# A nanobody against a Pseudomonas OmpR/PhoB-type domain-containing protein

Target, from an unclassified Pseudomonas: MDKTTHLNHIENPLTTYFFKRKNRTLTNKNQCVKISLTKTEFKILELFIIEHRRFITNQELIKHLEKDSENYKGLCMCFSRFQKKFEKYSHGEKLFRAVRNRGYYLIQNIEPLIETIENQLNL

Starting nanobody, numbered sequentially along the chain: QVQLVESGGGSVQAGGSLRLSCAASGYTILLHSMAWFRQAPGKGDERVAVIYIFFERTNYADSVKGRFTISQDNAKNTVYLQMNSLKPEDTALYYCASLKYTIGSGDYTNWGQGTQVTVSS

The predicted pose of the binder on its target:
Amino acid sequence: MDKTTHLNHIENPLTTYFFKRKNRTLTNKNQCVKISLTKTEFKILELFIIEHRRFITNQELIKHLEKDSENYKGLCMCFSRFQKKFEKYSHGEKLFRAVRNRGYYLIQNIEPLIETIENQLNL
Amino acid sequence: QVQLVESGGGSVQAGGSLRLSCAASGYTILLHSMAWFRQAPGKGDERVAVIYIFFERTNYADSVKGRFTISQDNAKNTVYLQMNSLKPEDTALYYCASLKYTIGSGDYTNWGQGTQVTVSS
């Protein structure tokens, strides 16, 4: 808590996105945005949610993705691709802020959503 | 009212097994991480197991890996702790806690009263 407290403070208006497990998607409240997540993108958001933190280090992310921290060099590209996808479907909103050589800051509010039987049939 | 109620504690000999239950009422465990903590006399609290039900992931303290298993029954809104190969050092008050998924704050907000586990040598 203490070592990330100032990194978790944000004053900008936040959009709430709902994280749906069954279809691996993000949607916003009015459902104008529907973004399909790859397995890797799902695991990235999973870590932010289960750790209850907006800032996650490169090392923590690599470990959670089950990669060899000494040999894995794809983290930056993965976040860049995920960010570009998010910007495309959210009409220019940012999902992450890179903290050079340290990790990534999650900008948006992400909340898990329990899907009803009707929602499960539609998805 | 939001409530967590543990059961299944008791006394066993070393090498034995026990299964603890934590029944939640007033909310669904599906949107919470659920954890088992233990407190032995003269020691601080230790989180021994956590289940992230929405994500289908678990984590264990090193001291219990391979011996304890956390699980759930979503229809009964209940989590379990299966404790095998029990040792005298596992003697403690075991209690469950829950935390709603919220980014930026990580303190457990609901706590049970606990159930005593005593392991004799």
């Amino acid at each position: 808590m203490d070592k990330t407290t100032h990194l978790n403070h944000i004053e900008n208006p936040l959009t709430t996105y709902f994280f749906k497990r069954k279809n691996r998607t993000l949607t916003n409240k009015n459902q104008c945005v529907k973004i399909s997540l790859t397995k890797t993108e799902f695991k990235i958001l999973e870590l932010f949610i289960i750790e209850h933190r907006r800032f996650i280090t490169n090392q923590e992310l690599i470990k959670h993705l089950e990669k060899d921290s000494e040999n894995y060099k794809g983290l930056c590209m993965c976040f860049s691709r995920f960010q570009k996808k998010f910007e495309k479907y959210s009409h220019g909103e940012k999902l992450f802020r890179a903290v050079r050589n340290r990790g990534y800051y999650l900008i948006q509010n992400i909340e898990p959503l329990i899907e009803t039987i009707e929602n499960q049939l539609n998805l | 009212q939001v409530q967590l109620v543990e059961s299944g504690g008791g006394s066993v000999q070393a090498g034995g097994s026990l299964r603890l239950s934590c029944a939640a009422s007033g909310y669904t465990i599906l949107l919470h991480s659920m954890a088992w903590f233990r407190q032995a006399p003269g020691k601080g609290d230790e989180r021994v197991a956590v289940i992230y039900i929405f994500f289908e992931r678990t984590n264990y303290a090193d001291s219990v890996k391979g011996r304890f298993t956390i699980s759930q029954d979503n229809a009964k809104n209940t989590v379990y702790l299966q404790m095998n190969s029990l040792k005298p050092e596992d003697t403690a008050l075991y209690y469950c806690a829950s935390l709603k998924y919220t980014i930026g704050s990580g303190d457990y907000t609901n706590w049970g009263q606990g159930t005593q586990v005593t392991v004799s040598s």

All structures and binding outcomes here are computed predictions, not measurements.

## The CDR2 tip and the target's His52

The first variant combines F54Y and T102K. The binder's Phe54 lies against the target's Phe19, Arg21 and Pro112, while Thr102 makes a backbone hydrogen bond with the target's His52. In terms of predicted binding, the pair makes the binder superior to the start, and this becomes the working design.

Tyr54 adds hydrogen bonds to the target backbone at Phe19, Arg21 and Leu113, and packs against Leu113 and Ile114. Lys102 keeps the backbone bond, and the binder's Ser33 and Ser105 gain side-chain bonds to His52. The tyrosine hydroxyl is a plausible cause, though neither edit is tested alone.

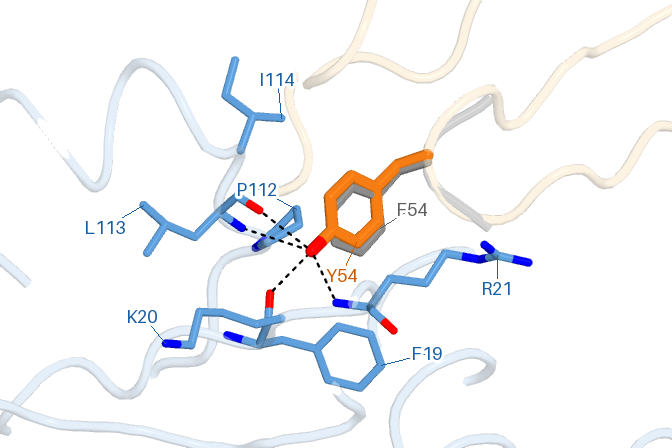
F54Y, with the old side chain gray, the new one orange, and target residues including Phe19, Arg21 and Leu113 blue. In every panel, a dashed line is a polar contact in that particular model; some don't hold up in repeat predictions, and the text doesn't count them.

S33T adds a methyl group to the CDR1 serine that hydrogen-bonds to the target's His52. This edit weakens predicted binding and is set aside. Thr33 keeps the bond, but the binder's Tyr54 loses its backbone bond to the target's Arg21, suggesting that in this setting the methyl shifts the fit.

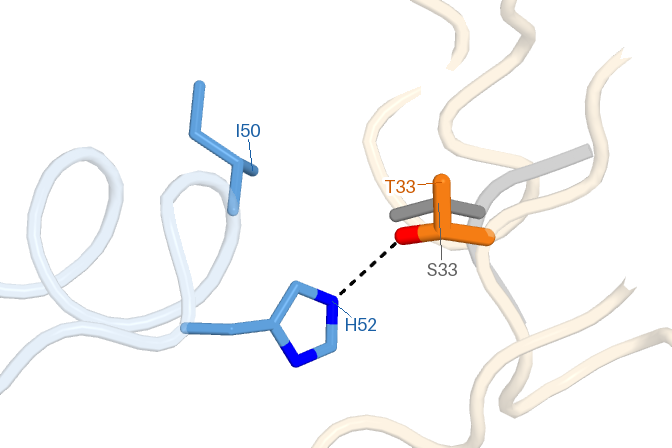
S33T beside the target's Ile50 and His52.

S105A and G106S alter CDR3, where Ser105 hydrogen-bonds to the target's His52 and Gly106 grazes it. The pair is expected to impair binding and is dropped. Ala105 only brushes the histidine, and Ser106 finds no lasting partner. The missing hydroxyl at 105 or the loss of glycine's flexibility could be responsible.

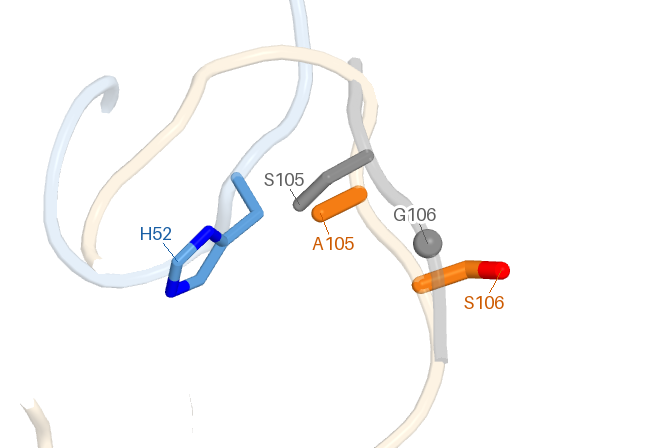
S105A and G106S near the target's His52.

G106T replaces the same lightly touching glycine on its own. Predicted binding moves downward, so glycine stays. Thr106 skims the target's Glu51 and His52. The binder's Ser33 and Ser105 lose their side-chain bonds to His52, though Ser105 gains a backbone one. A branched residue may disturb this particular arrangement of hydrogen bonds.

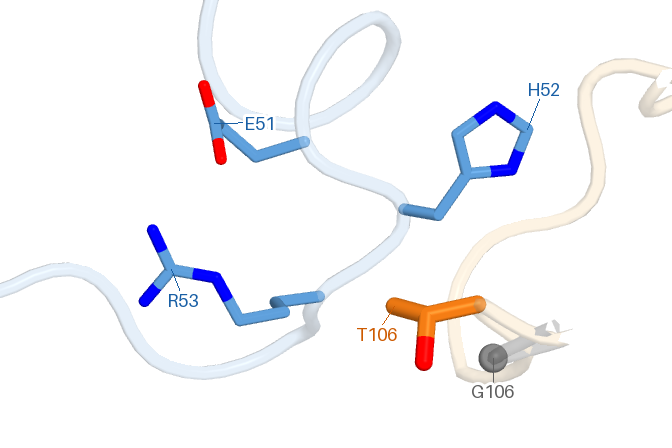
G106T with the target's Glu51, His52 and Arg53.

## The helical face around the target's Glu46 and Ile50

F55W and L99I come together. The binder's Phe55 nestles among the target's Phe19, Glu46, Ile49 and Ile50, and Leu99 rests on the target's His52. If these edits go ahead, the working design is predicted to remain by far the better binder, so they are discarded. The variant has no reliable placement on the target. Tryptophan may be too large for the site, or isoleucine's branching may fit poorly.

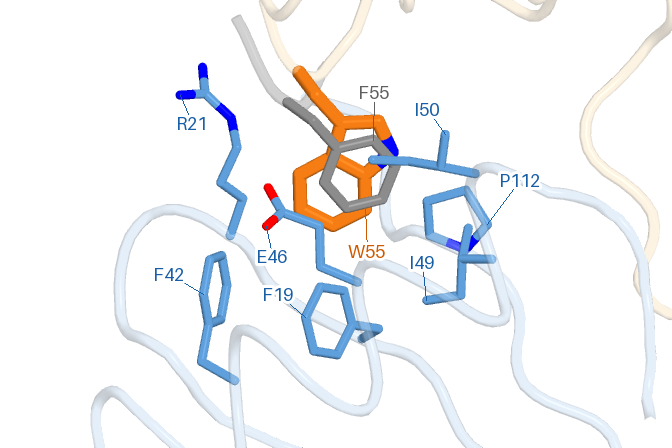
F55W among the target's Phe19, Glu46, Ile49 and Ile50.

Y52A shortens the binder's tyrosine that leans on the target's Ile50. With this edit, predicted binding gets much worse, and it is not kept. No dependable complex emerges. Position 52 probably needs more than a methyl group to cover Ile50 or support CDR2.

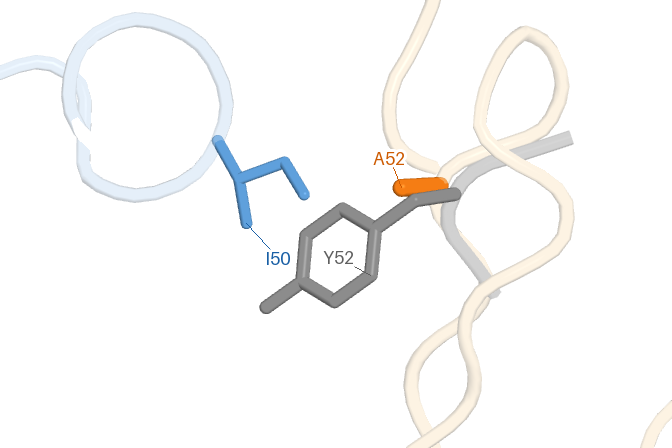
Y52A opposite the target's Ile50.

R57D reverses the charge of a binder arginine that packs against and forms a salt bridge with the target's Glu46, while lying near its like-charged Lys43. The edit makes the binder inferior in predicted binding, and arginine stays. Asp57 puts a negative charge beside Glu46, likely turning attraction into repulsion. The binder's Ser33 and Ser105 also lose their bonds to His52, and Tyr54 its backbone bond to Arg21.

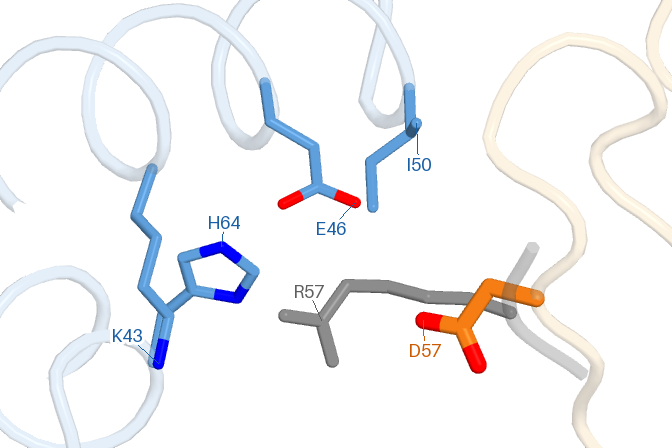
R57D near the target's Lys43 and Glu46.

Y52E and F55V remove the binder's two rings that meet the target's Ile50, Phe55 also touching Phe19, Glu46 and Ile49. They greatly weaken predicted binding and are dropped. The variant cannot be placed with confidence. Valine may underfill the site, and glutamate may be unwelcome against a nonpolar side chain, but their effects cannot be separated.

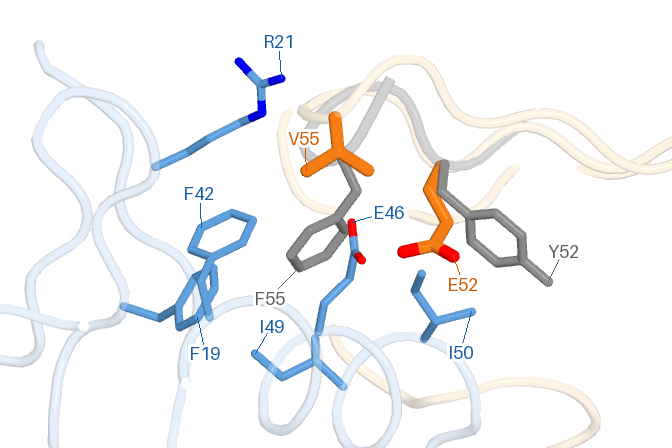
F55V and Y52E laid onto the earlier design's pose, with the target's Phe19, Glu46, Ile49 and Ile50.

The next variant carries Y52Q, I53T and K102T. The binder's Tyr52 covers the target's Ile50, Ile53 has no regular partner, and Lys102 bonds through the backbone to the target's His52. The combination is expected to improve binding and becomes the working design.

Gln52 still packs on Ile50, so a long, neutral side chain can apparently stand in for the ring. Thr53 has no steady contact, the restored Thr102 only grazes His52, and the binder's Ser33 and Ser105 lose their bonds to it. The contacts do not explain the gain, and no single edit can be credited.

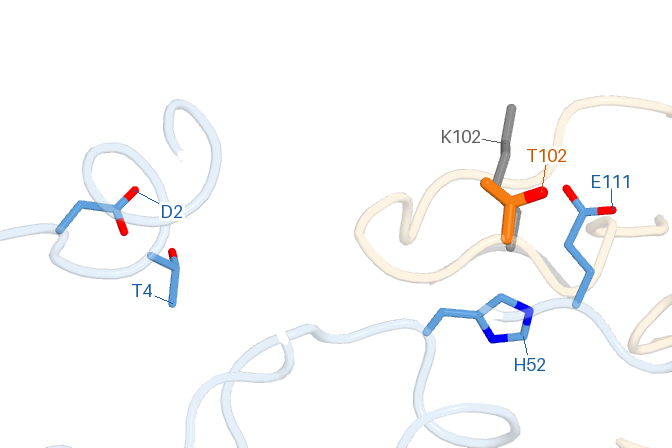
K102T with the target's Asp2, Thr4, His52 and Glu111.

## The patch around the target's Pro112

T28S, S33D and Y101R span CDR1 and CDR3. The binder's Thr28 brushes the target's Ile114 and Ile117, Ser33 brushes His52, and Tyr101 packs on Ile49, His52 and Pro112. The direction of predicted binding is steeply downward, and the edits are left behind. No credible pose results. New charges against a largely nonpolar surface are a possible cause.

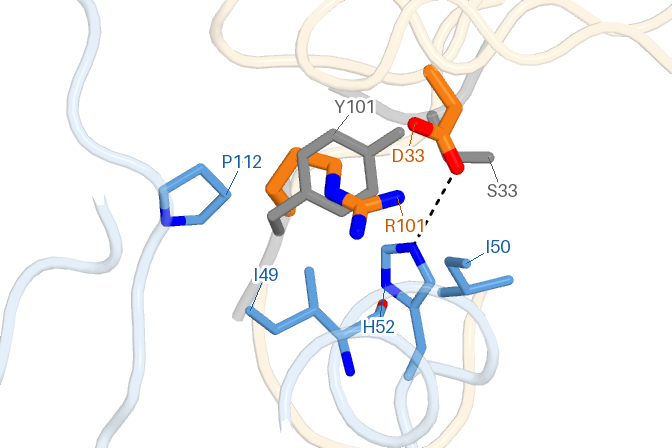
Y101R and S33D with the target's Ile49, Ile50, His52 and Pro112.

L31I, R57W and L99A touch every CDR. The binder's Leu31 rests on the target's Pro112 and Ile114, Arg57 pairs with Glu46, and Leu99 lies on His52. If they go ahead, the working design is expected to bind far better than the variant, so none is adopted. The docking is too uncertain to read. Tryptophan cannot form the salt bridge and alanine offers little packing surface, but the blame cannot be assigned.

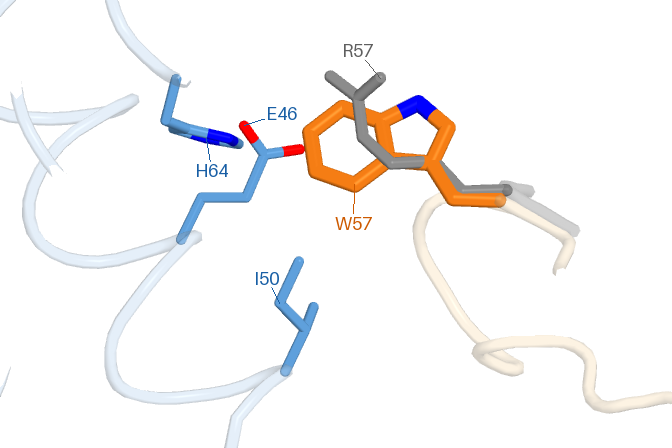
R57W laid onto the earlier design's pose, near the target's Glu46, Ile50 and His64.

Y54W enlarges the binder's tyrosine, which hydrogen-bonds to the target backbone at Phe19, Arg21 and Leu113 and also packs on Pro112 and Ile114. Here predicted binding gets much worse, and tyrosine stays.

Trp54 keeps the backbone bond to Arg21 and gains packing on the target's Lys20 and Phe42, but loses the hydroxyl's bonds and the contacts with Leu113 and Ile114. The binder's Lys100 also loses a backbone bond to His52. The site appears to value a well-placed hydroxyl above extra aromatic area.

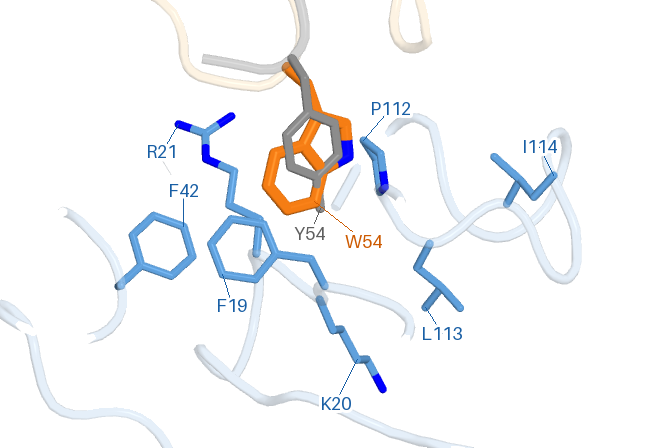
Y54W among the target's Phe19, Arg21, Phe42, Pro112 and Leu113.

## The rim around the target's His52

S33T is tried again, now that the binder's Ser33 only grazes the target's His52. In terms of predicted binding, it makes the binder superior, and it joins the working design. Thr33 both hydrogen-bonds to the histidine and packs against it. Earlier, serine already made that bond, whereas here threonine restores it, which may explain the opposite outcomes.

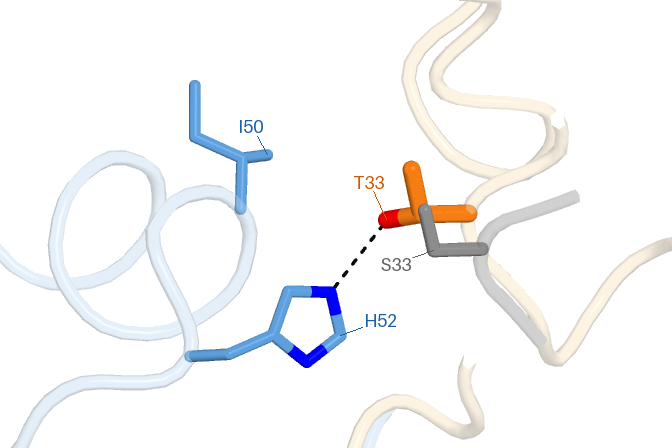
S33T next to the target's Ile50 and His52.

T33M, Y54G and L99Y replace the binder's Thr33 and Leu99, both on the target's His52, and Tyr54, lodged between the target's Phe19 and Leu113. They sharply weaken predicted binding and are discarded. The variant lacks a trustworthy pose. Glycine removes both ring and hydroxyl, while the two larger residues may crowd His52.

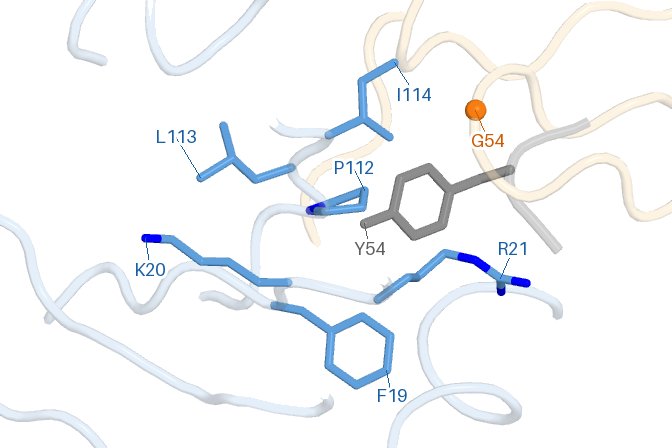
Y54G with the target's Phe19, Arg21, Pro112 and Leu113.

L30I and G106F change the binder's Leu30, which lies on the target's Ile114, and Gly106, at the fringe of His52. The pair is expected to impair binding and is not kept. Ile30 retains its contact, and Phe106 packs on the target's His52 and Arg53. The added packing leaves the decline unexplained.

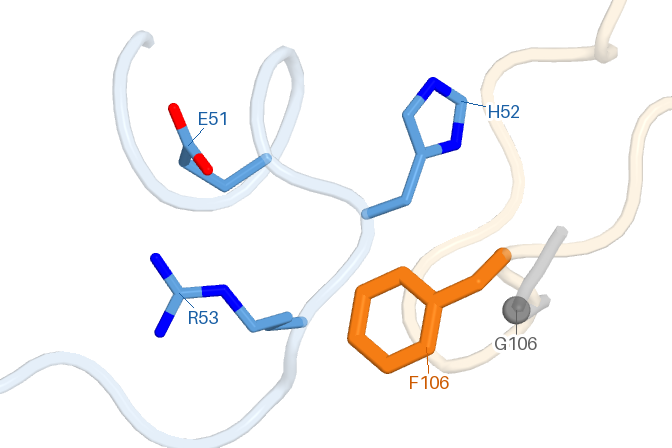
G106F beside the target's Glu51, His52 and Arg53.

G106T returns on its own, with the binder's Gly106 still just grazing the target's His52. Predicted binding shows no clear movement, and the working design stands. Thr106 now packs on His52, and the binder's Arg57 on the target's Glu46. The serine bonds that this edit disrupted earlier are already absent, perhaps explaining why it now costs little.

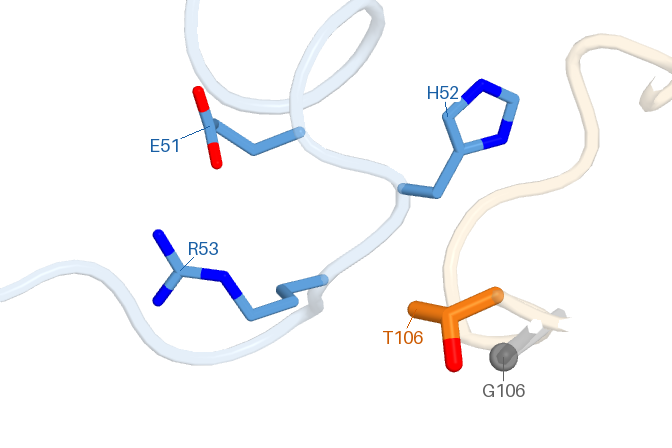
G106T near the target's Glu51, His52 and Arg53.

L99Y and S105R enlarge the binder's Leu99, which packs on the target's His52, and Ser105, which skirts it. If they go ahead, the working design remains much the better binder by prediction, so both are dropped. Tyr99 still packs on the histidine, and Arg105 hardly meets it. These similar contacts do not account for the large loss.

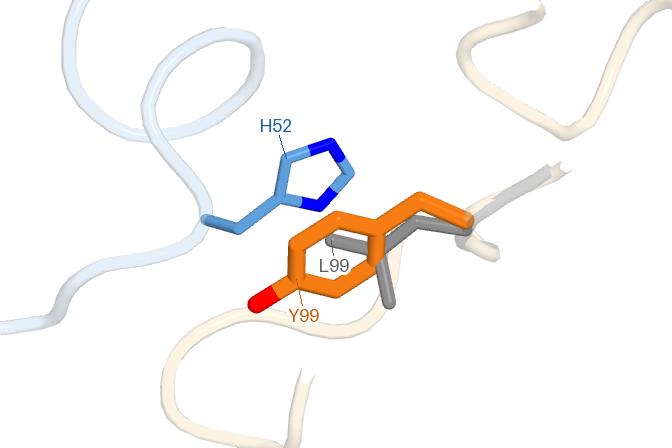
L99Y against the target's His52.

Y101M exchanges the binder's ring on the target's Ile49, His52 and Pro112 for a flexible chain. Predicted binding gets worse, and tyrosine stays. Met101 touches the same residues, and the binder's Thr102 gains a backbone bond to His52. A flat, rigid ring may simply fill this space better.

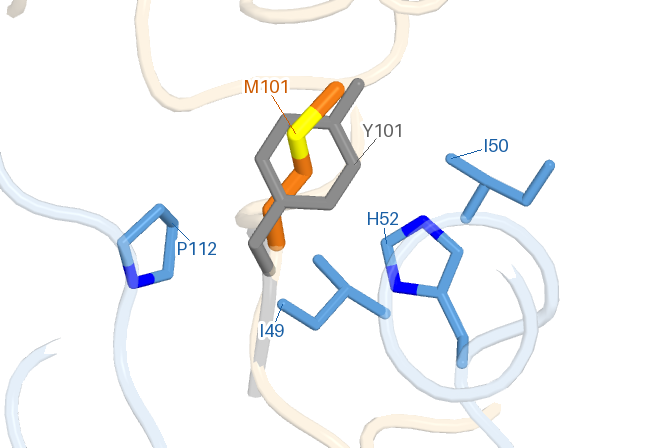
Y101M among the target's Ile49, Ile50, His52 and Pro112.

## The whole interface

The best design carries S33T, Y52Q, I53T and F54Y. It is predicted to bind far better than the start, with moderate confidence in the modelled interface.

Its sequence is: QVQLVESGGGSVQAGGSLRLSCAASGYTILLHTMAWFRQAPGKGDERVAVIQTYFERTNYADSVKGRFTISQDNAKNTVYLQMNSLKPEDTALYYCASLKYTIGSGDYTNWGQGTQVTVSS

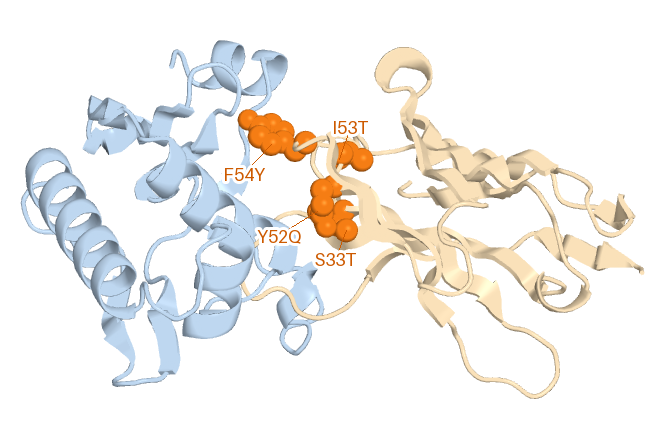
The final complex, with the target pale blue, the binder pale orange, and side chains that differ from the start as orange spheres.

The predictions favor a binder with tyrosine at 54, packing between the target's Phe19 and Leu113 and hydrogen-bonding to its backbone. They also favor an aromatic ring at binder position 101, a positive charge at 57 facing the target's Glu46, and a sizeable neutral residue at 52 over the target's Ile50. Threonine at 33 suits the target's His52, though its benefit depends on the surrounding sequence.

The binder's Phe55, Leu99, Leu30 and Leu31 supply nonpolar packing, but are only ever changed in combination. Its Ile103 in a largely hydrophobic patch, Glu56 paired with the target's Arg21, and Gly104 bonded to the His52 backbone contribute contacts that go untested.

The predictions argue against tryptophan at binder position 54, alanine at 52, aspartate at 57 and methionine at 101. Added bulk at 106 brings no predicted gain, even when it adds contacts.